A tryptophan in a surface loop marks this site on the [ribosomal protein bS18]-alanine N-acetyltransferase of Bacillota. The binder is a nanobody, and residues are numbered sequentially along each chain, not by an antibody scheme. Every structure and binding outcome here is computed, not measured.

Target: MRFERLEYKHLSQMAEIEREAFDMPWTENMFIPEVENPSAYYIVGVRGEEVVCYGGFHSVLDEAHVTNIAVKSTDRGKGIGKFLMSELISRAKLKGASVMMLEVRDGNVPAIKLYEGFGFRVVGVRKKYYNNLHDALIMTLDLNEDANGGV

Starting nanobody: QVQLQESGGGLVQAGGSLRLSCAASGRTSFLKAMGWFRQAPGKEREFVTAIMVGNGYTNYADSVKGRFTISRDNAKNTAYLQMNSLKPEDTAVYYCAGTTNPRALTTDDFDYWGQGTQVTVSS

Predicted structure:
């Protein structure tokens, strides 16, 4: 598997993965502005022509807002999500972000444990976020603990 | 906790324009989208428009497309609604709304609400 920057050719398969991974999937049209967005950073994992995984964030001022981390269902449980998060954190630090934040369904125990392992902490709860079935946890990671965490 | 404060409402003649502002304060780092809803007397509150903070992706109700424009100043945590070619049927209380949900651009799931500002369009 190799990792590529986001391109228009990835978007239809990313939208397919979105539909299997999220209750409120992004559509292909919602990804279109990401391709040339200077405030966005995405990595896409491919196997031949197949999109296997992707992750991304928006830079908003000095903050990195995770938009998506998804792994195709057939490739889950293989450490790909950990690799994606590690790469996003490293890139956010290089871009000078002071904090990274994300939102995760409260029942997604594997993802929550993964994020806690990186040092993310829960700072808020969004009630009945997932179609009135589950709450969403708002988690943040302080990227400036070392004072030299980016650039 | 996010607080939203609308301004810019008022009385305007049909065909006129207004610009609404919504200033966000508190934990504004958590906002992923801001938007506008409206409620006319005796009607349910309806979606008008929303904007994603990170990429500027916008969604508009069909009734306002081409007449209304949403924008945002990220540094000021302020969303704006430019309303042109106003019609009497645009008369409503306009509510600013915000969400921490990066996926709420399909409109049903906003968490934070302003108190509303009255827009009255006379014939």
């Amino acid at each position: 598997m190799r990792f590529e920057r986001l391109e228009y050719k990835h978007l239809s398969q990313m939208a397919e993965i979105e539909r299997e991974a999220f209750d409120m999937p992004w559509t292909e049209n919602m990804f279109i502005p990401e391709v040339e967005n200077p405030s966005a950073y995405y990595i896409v994992g491919v196997r031949g022509e197949e999109v296997v995984c992707y992750g991304g964030f928006h830079s908003v001022l000095d903050e990195a807002h995770v938009t998506n981390i998804a792994v195709k269902s057939t490739d889950r449980g293989k450490g790909i999500g950990k690799f994606l998060m590690s790469e996003l954190i490293s890139r956010a630090k290089l871009k000078g972000a002071s904090v990274m934040m994300l939102e995760v369904r409260d029942g997604n125990v594997p993802a929550i444990k993964l994020y806690e392992g990186f040092g993310f902490r829960v700072v808020g709860v969004r009630k009945k976020y997932y179609n009135n079935l589950h709450d969403a946890l708002i988690m943040t990671l302080d990227l400036n603990e070392d004072a030299n965490g980016g650039v | 906790q996010v607080q939203l404060q609308e301004s810019g409402g008022g009385l305007v003649q049909a065909g006129g324009s207004l610009r609404l502002s919504c200033a966000a304060s508190g934990r504004t780092s958590f906002l992923k989208a801001m938007g506008w809803f409206r409620q006319a007397p005796g009607k349910e509150r309806e979606f008008v428009t929303a904007i994603m903070v990170g990429n500027g992706y916008t969604n508009y109700a069909d009734s306002v497309k081409g007449r209304f424009t949403i924008s945002r100043d990220n540094a000021k945590n302020t969303a704006y609604l430019q309303m042109n070619s106003l019609k009497p049927e645009d008369t409503a209380v306009y509510y600013c709304a915000g969400t921490t949900n990066p996926r709420a651009l399909t409109t049903d799931d906003f968490d934070y609400w302003g108190q509303g500002t009255q827009v009255t369009v006379s014939s």

Each round mutates the template, the best design so far.

## Round 1: P102→S

In the binder's CDR3, the backbone of P102 hydrogen-bonds to target W26. What's the verdict on P102→S?

Prediction: Favourable. Modelled binding improves, and the mutation is kept. The backbone bond survives, while binder K32 and N55 gain hydrogen bonds to target H65 and the M30 backbone, respectively. Removing the rigid proline may let the loops settle differently.

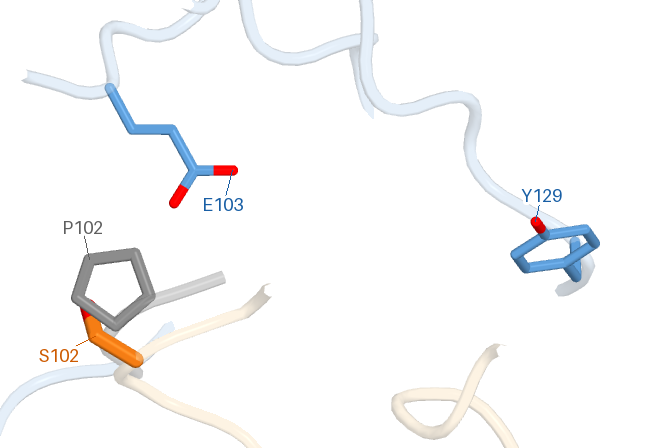
P102→S near target E103 and Y129, with the old side chain gray, the new one orange and target residues blue. Only one of the repeated predictions is pictured each time, with dashes for its possible hydrogen bonds; the text goes by what most predictions agree on, which may be fewer bonds.

## Round 2: N101→A

Binder N101, in CDR3, rests against target R126. Is N101→A a downgrade?

Prediction: Yes, a steep one, and the template stays. No reliable bound arrangement emerges. Alanine is probably too short to support R126.

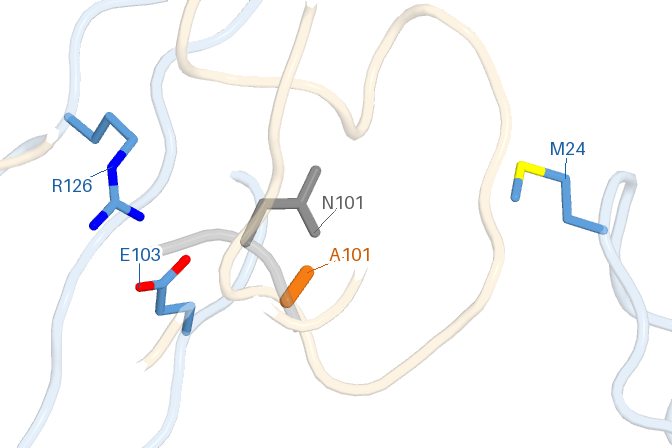
N101→A near target M24, E103 and R126.

## Round 3: T100→D, R103→Y

In CDR3, T100 grazes target E103 and R126. Binder R103 forms a salt bridge with target E18, lies against F22, M24 and W26, and hydrogen-bonds to the M24 backbone. Do T100→D and R103→Y make the binder stick better?

Prediction: No, computed binding is far worse, and both are dropped. The complex becomes uncertain. Losing the salt bridge is a plausible cause, though aspartate near target E103 could also hurt.

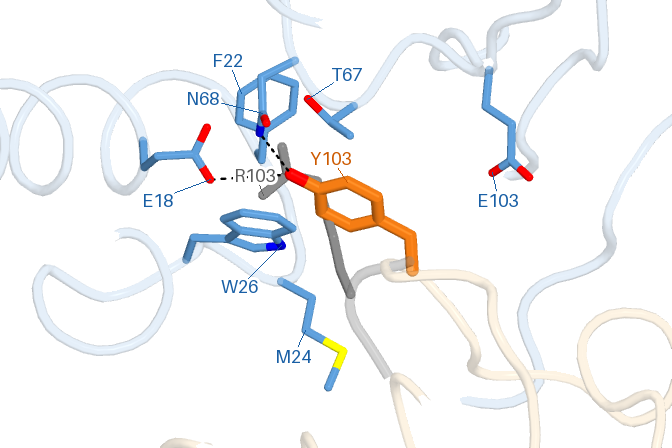
R103→Y among target E18, F22, M24 and W26.

## Round 4: S29→N, Y57→F, N101→Q

S29 in CDR1 brushes target E63 and H65, Y57 in CDR2 meets target N29 and M30, and binder N101 leans on target R126. Do S29→N, Y57→F and N101→Q disrupt association?

Prediction: Yes, severely, so none is kept. With no dependable pose and no mutation isolated, the cause remains open.

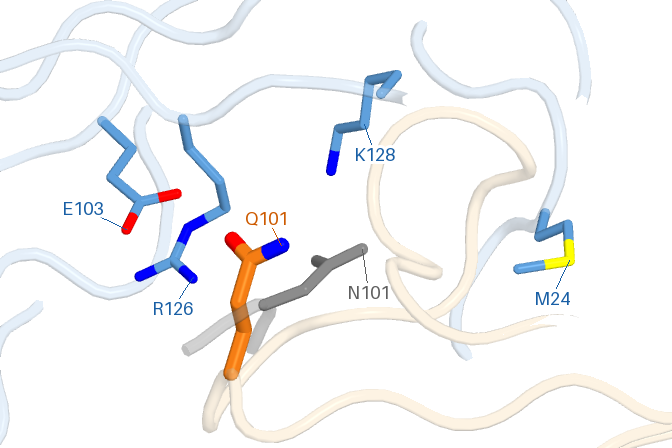
N101→Q near target E103, R126 and K128.

## Round 5: F30→W, T99→S, T107→S

F30 in CDR1 touches target M101, while T99 and T107 in CDR3 make no steady contact. Is a variant with F30→W, T99→S and T107→S at least as good as the template?

Prediction: Yes, it surpasses the template and replaces it. Binder W30 spans target M101 and I138. Binder S107 reaches target M24, and binder T106 engages target M30 and the M24 backbone. The larger ring plausibly covers more hydrophobic surface, but the credit cannot be divided.

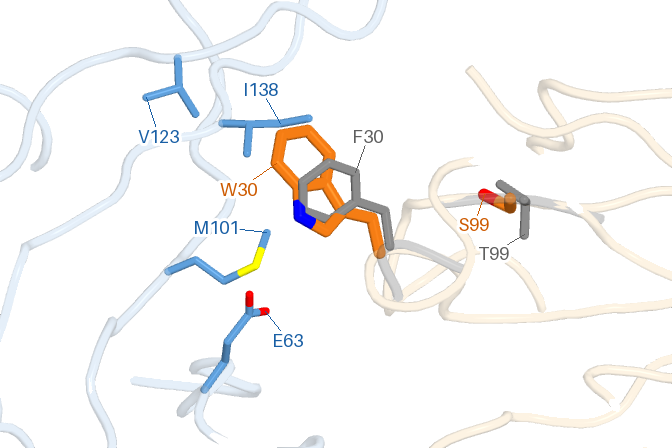
F30→W and T99→S with target E63, M101, V123 and I138.

## Round 6: G54→S, N101→Q

The backbone of G54 in CDR2 hydrogen-bonds to target N37, and binder N101 still meets target R126. With G54→S and N101→Q, does binding match, exceed or fall short of the template's?

Prediction: It falls far short, and both are discarded. Binder S54 adds contact with target H58, and binder Q101 hydrogen-bonds to target R126 and K128. However, binder T106 and S107 release target M24, suggesting that the new contacts displace CDR3.

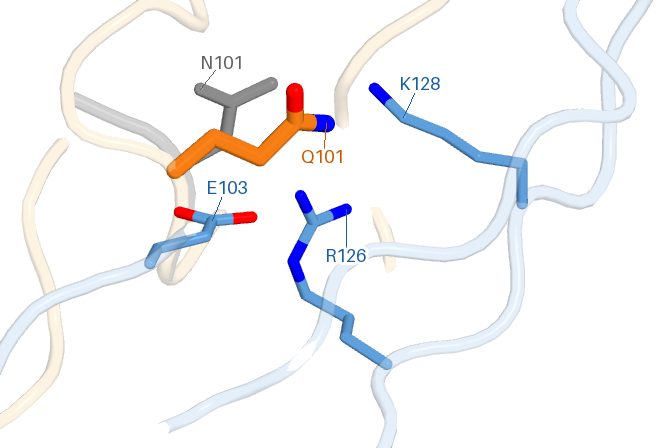
N101→Q beside target E103, R126 and K128.

## Round 7: N101→E, D111→E

In CDR3, N101 touches target R126 and binder D111 forms a salt bridge with it. What's the verdict on N101→E with D111→E?

Prediction: Unfavourable, with much weaker modelled binding, so the template stands. The salt bridge persists, but binder E101 sits near target E103, and binder S102 loses its bond to target W26. Repulsion between the glutamates probably contributes.

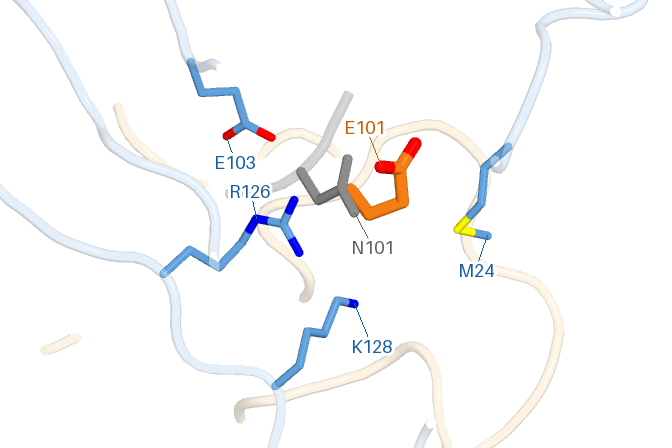
N101→E near target E103, R126 and K128.

## Round 8: S102→G, D108→G

In CDR3, S102 holds target W26 through its backbone, while binder D108 has no steady partner. Should S102→G with D108→G be considered a downgrade?

Prediction: No, an upgrade, and both carry forward. Glycine keeps the backbone bond. The contacts are unchanged and do not explain the gain.

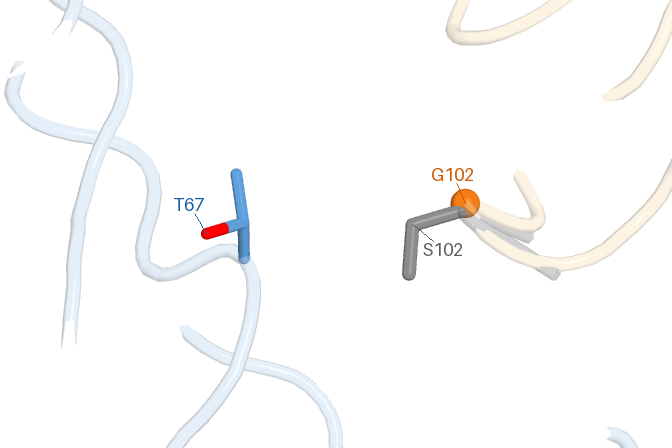
S102→G beside target T67.

## Round 9: G102→Y, D109→Y

Binder G102 offers target W26 only a backbone bond, and D109 in CDR3 skims target Y130. Do G102→Y and D109→Y make the binder stick better?

Prediction: Yes, computed binding improves, giving a new template. Binder Y102 nestles among target W26, H58, H65, V66 and T67, hydrogen-bonding to H58. Binder Y109 meets target Y129 and bonds to the K127 backbone. The rings seem to fill unused space, and either could drive the gain.

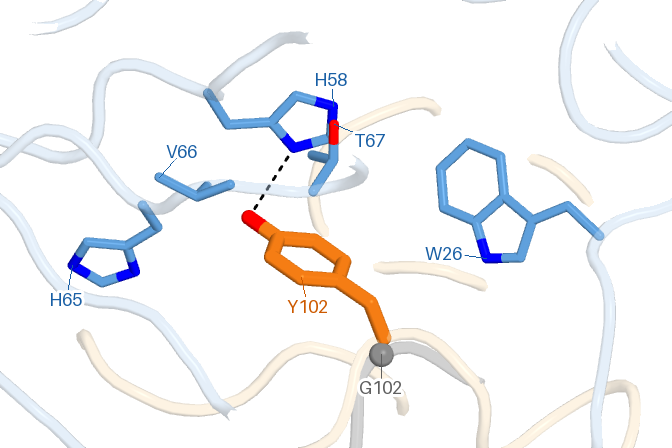
G102→Y among target W26, H58, H65, V66 and T67.

## Round 10: S29→P, Y102→F

Binder S29 lightly touches target V60, L61, E63 and H65, and binder Y102 fills the pocket beside target W26. Do S29→P and Y102→F disrupt association?

Prediction: No, association is about the same, and the template stays. The proline contacts target L61. The phenylalanine keeps the pocket contacts without the bond to target H58, suggesting that the ring matters more than the hydroxyl.

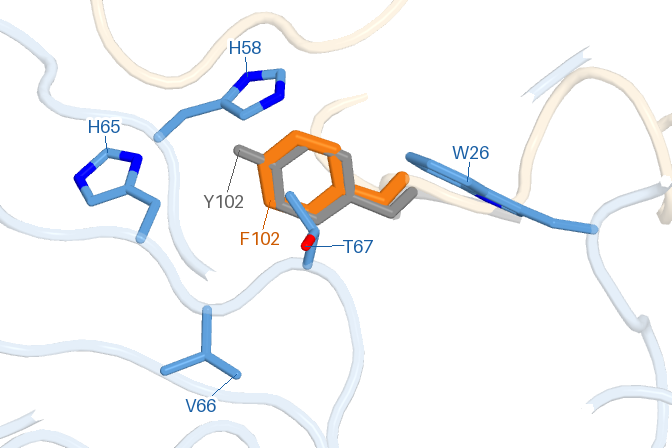
Y102→F among target W26, H58 and H65.

## Round 11: S29→N, Y102→R, R103→L

Binder S29 grazes the patch around target E63, binder Y102 occupies the pocket, and binder R103 pairs with target E18. Does a variant with S29→N, Y102→R and R103→L at least equal the template?

Prediction: No, it falls far short and is dropped. Its placement is uncertain. Putting charge in the pocket while removing the salt bridge may undo both CDR3 anchors.

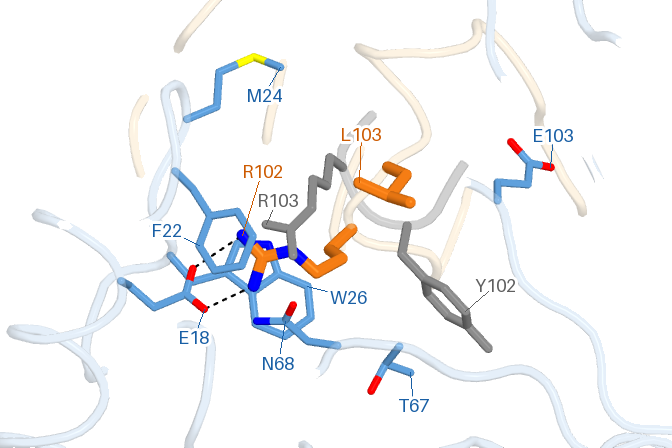
Y102→R and R103→L near target E18, F22, W26 and T67.

## Round 12: S29→Y, N101→F

Binder S29 skims target L61 and E63. Binder N101 now hydrogen-bonds to target E103 as well as touching R126. Do S29→Y and N101→F retain, raise or lower binding?

Prediction: They roughly retain it, and the template is unchanged. The tyrosine lies against target L61 and E63, and the phenylalanine against target E103 and R126. Added packing may offset the lost hydrogen bonding.

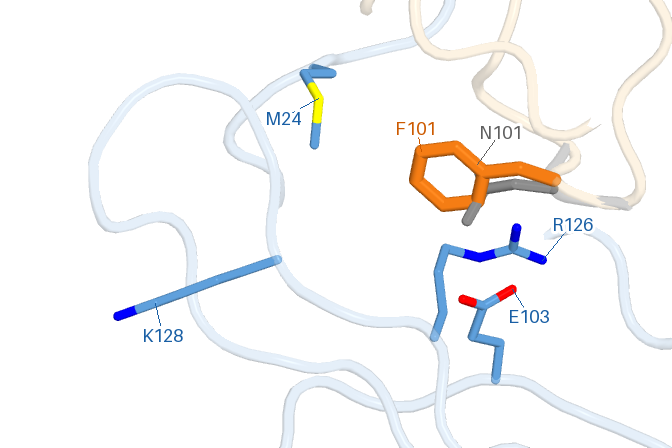
N101→F near target E103, R126 and K128.

## Round 13: Y102→F, T106→I

Binder Y102 bonds to target H58 in the pocket. T106 in CDR3 touches target M24, P25 and M30 and bonds to the M24 backbone. What's the verdict on Y102→F with T106→I?

Prediction: Neutral. Modelled binding hardly changes, and neither is adopted. Both hydroxyl bonds vanish, but the ring stays seated and isoleucine also reaches target W26. Hydrophobic contact apparently compensates.

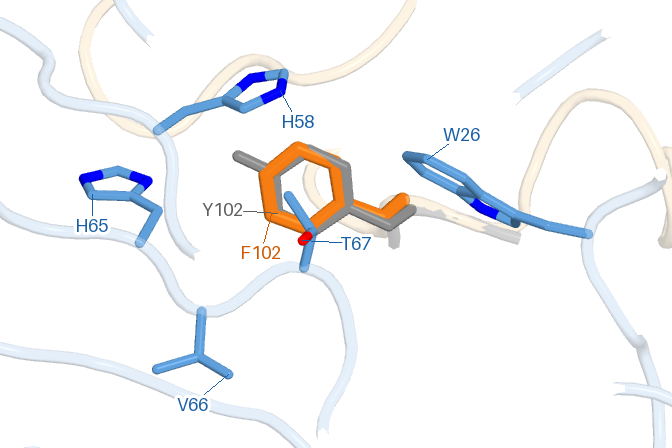
Y102→F with target W26, H58, H65, V66 and T67.

## Round 14: N55→M

N55 in CDR2 sits against target P33 and E34, hydrogen-bonding to the latter. Is N55→M a downgrade?

Prediction: Yes, a large one, so asparagine stays. Methionine touches target W26, E34 and H58 but loses the hydrogen bond. The glutamate probably favours a polar donor over a greasy neighbour.

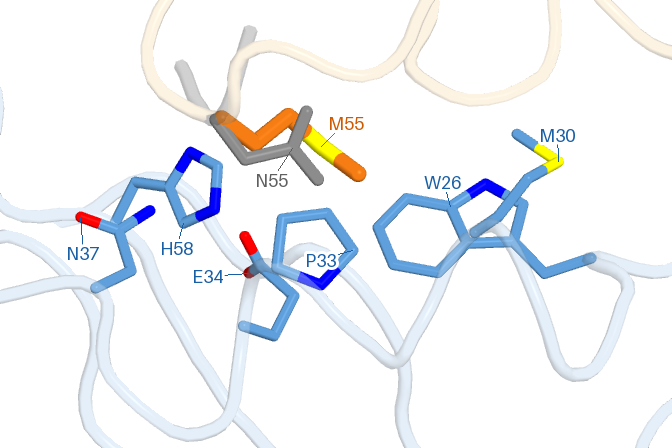
N55→M near target W26, P33, E34 and H58.

## Round 15: K32→S, N55→D, R103→N

K32 in CDR1 hydrogen-bonds to target H65, while binder N55 and R103 engage target E34 and E18, respectively. Do K32→S, N55→D and R103→N help the binder stick?

Prediction: No, expected binding is far worse, and all are rejected. No trustworthy pose appears. Removing positive charges and adding a negative one likely suits this acidic surface poorly.

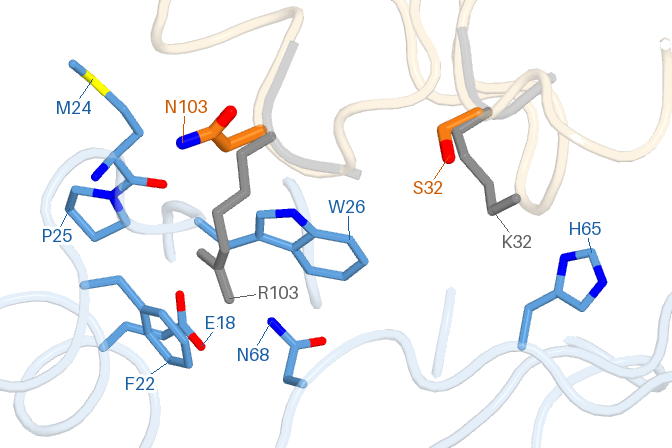
R103→N and K32→S, laid onto the template's pose, near target E18, W26 and H65.

## Round 16: R103→I

Binder R103 stretches past target F22, M24 and W26 to reach E18. Does R103→I disrupt association?

Prediction: Yes, severely, and arginine stays. The variant cannot be placed with confidence. Isoleucine lacks arginine's reach, charge and side-chain hydrogen bonding, so hydrophobicity alone seems insufficient here.

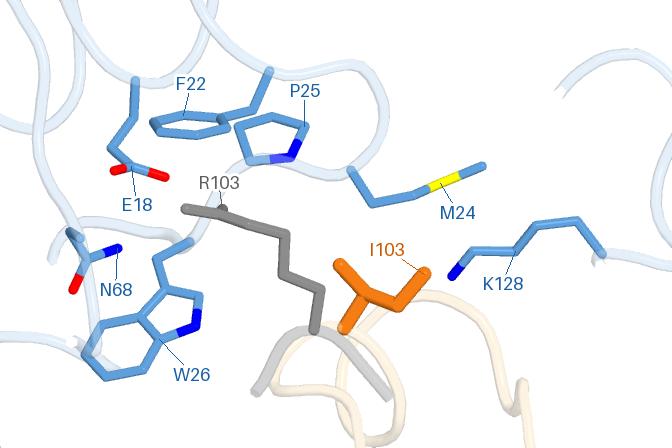
R103→I, laid onto the template's pose, near target E18, F22, M24 and W26.

## Round 17: M52→L, N101→S, Y102→T

M52 in CDR2 touches target W26, binder N101 meets target E103 and R126, and binder Y102 fills the pocket. Do M52→L, N101→S and Y102→T clear the bar set by the template?

Prediction: No, they fall far short and are dropped. Leucine still meets target W26, but serine only grazes its neighbours, and threonine loses target H58, H65 and V66. The smaller CDR3 side chains probably leave gaps.

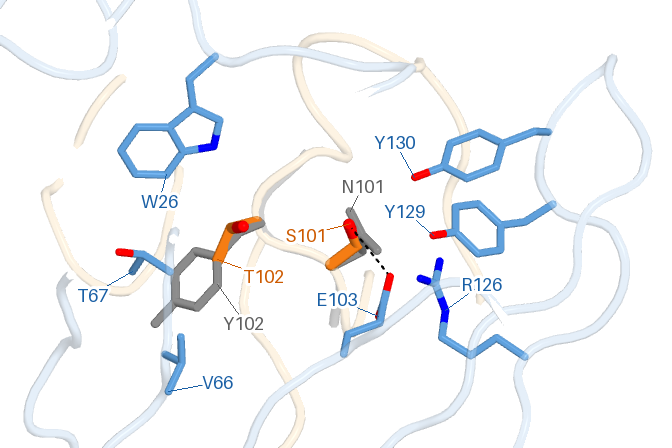
Y102→T and N101→S near target W26, T67, E103 and R126.

## Round 18: L105→G

L105 in CDR3 only brushes target M30. Does L105→G match, exceed or fall short of the template's binding?

Prediction: It falls short, so leucine stays. Glycine makes no steady contact, binder R103 loses target W26, and binder T106 loses target M24. Leucine may help by holding the loop in shape.

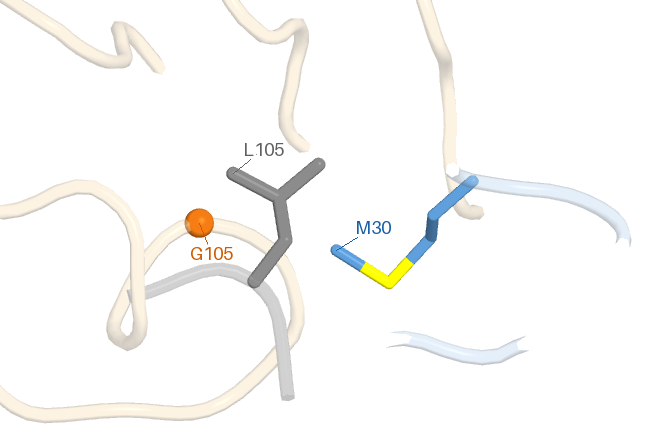
L105→G beside target M30.

## What the target favours

The best design is the round 9 template, predicted to bind far better than the start, with a confidently modelled interface. It carries F30→W, T99→S, P102→Y, T107→S, D108→G and D109→Y.

Final nanobody: QVQLQESGGGLVQAGGSLRLSCAASGRTSWLKAMGWFRQAPGKEREFVTAIMVGNGYTNYADSVKGRFTISRDNAKNTAYLQMNSLKPEDTAVYYCAGSTNYRALTSGYFDYWGQGTQVTVSS

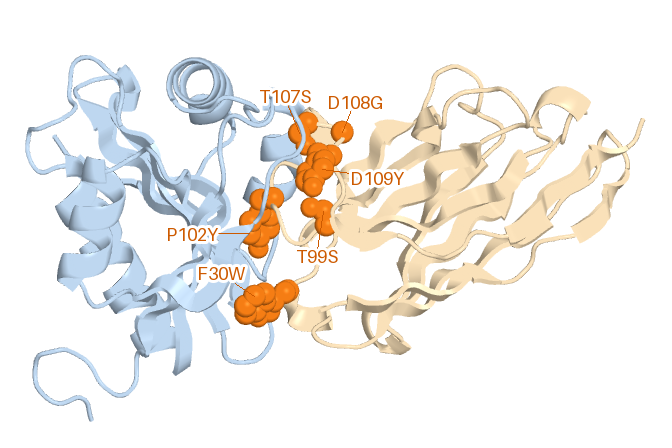
The final complex, with the target pale blue, the binder pale orange and side chains that differ from the start as orange spheres.

The predictions favour a CDR3 anchored around target W26. Binder position 103 calls for arginine reaching target E18, and position 102 does best with an aromatic ring, its hydroxyl apparently optional. Binder position 101 suits asparagine against target E103 and R126, though phenylalanine is tolerated alongside S29→Y. In CDR2, binder N55 supplies a favoured hydrogen-bond donor for target E34.

Other contacts in the best design are never tested alone: binder W30 on target M101 and I138, binder K32 on target H65, binder T106 on target M24, binder Y109 on target Y129, and binder D111 paired with target R126.

The predictions argue against replacing binder R103, or using alanine at 101, methionine at 55 or glycine at 105. Combined mutations also cast doubt on serine, glutamine or glutamate at binder position 101, and on trading the ring at 102 for threonine or arginine.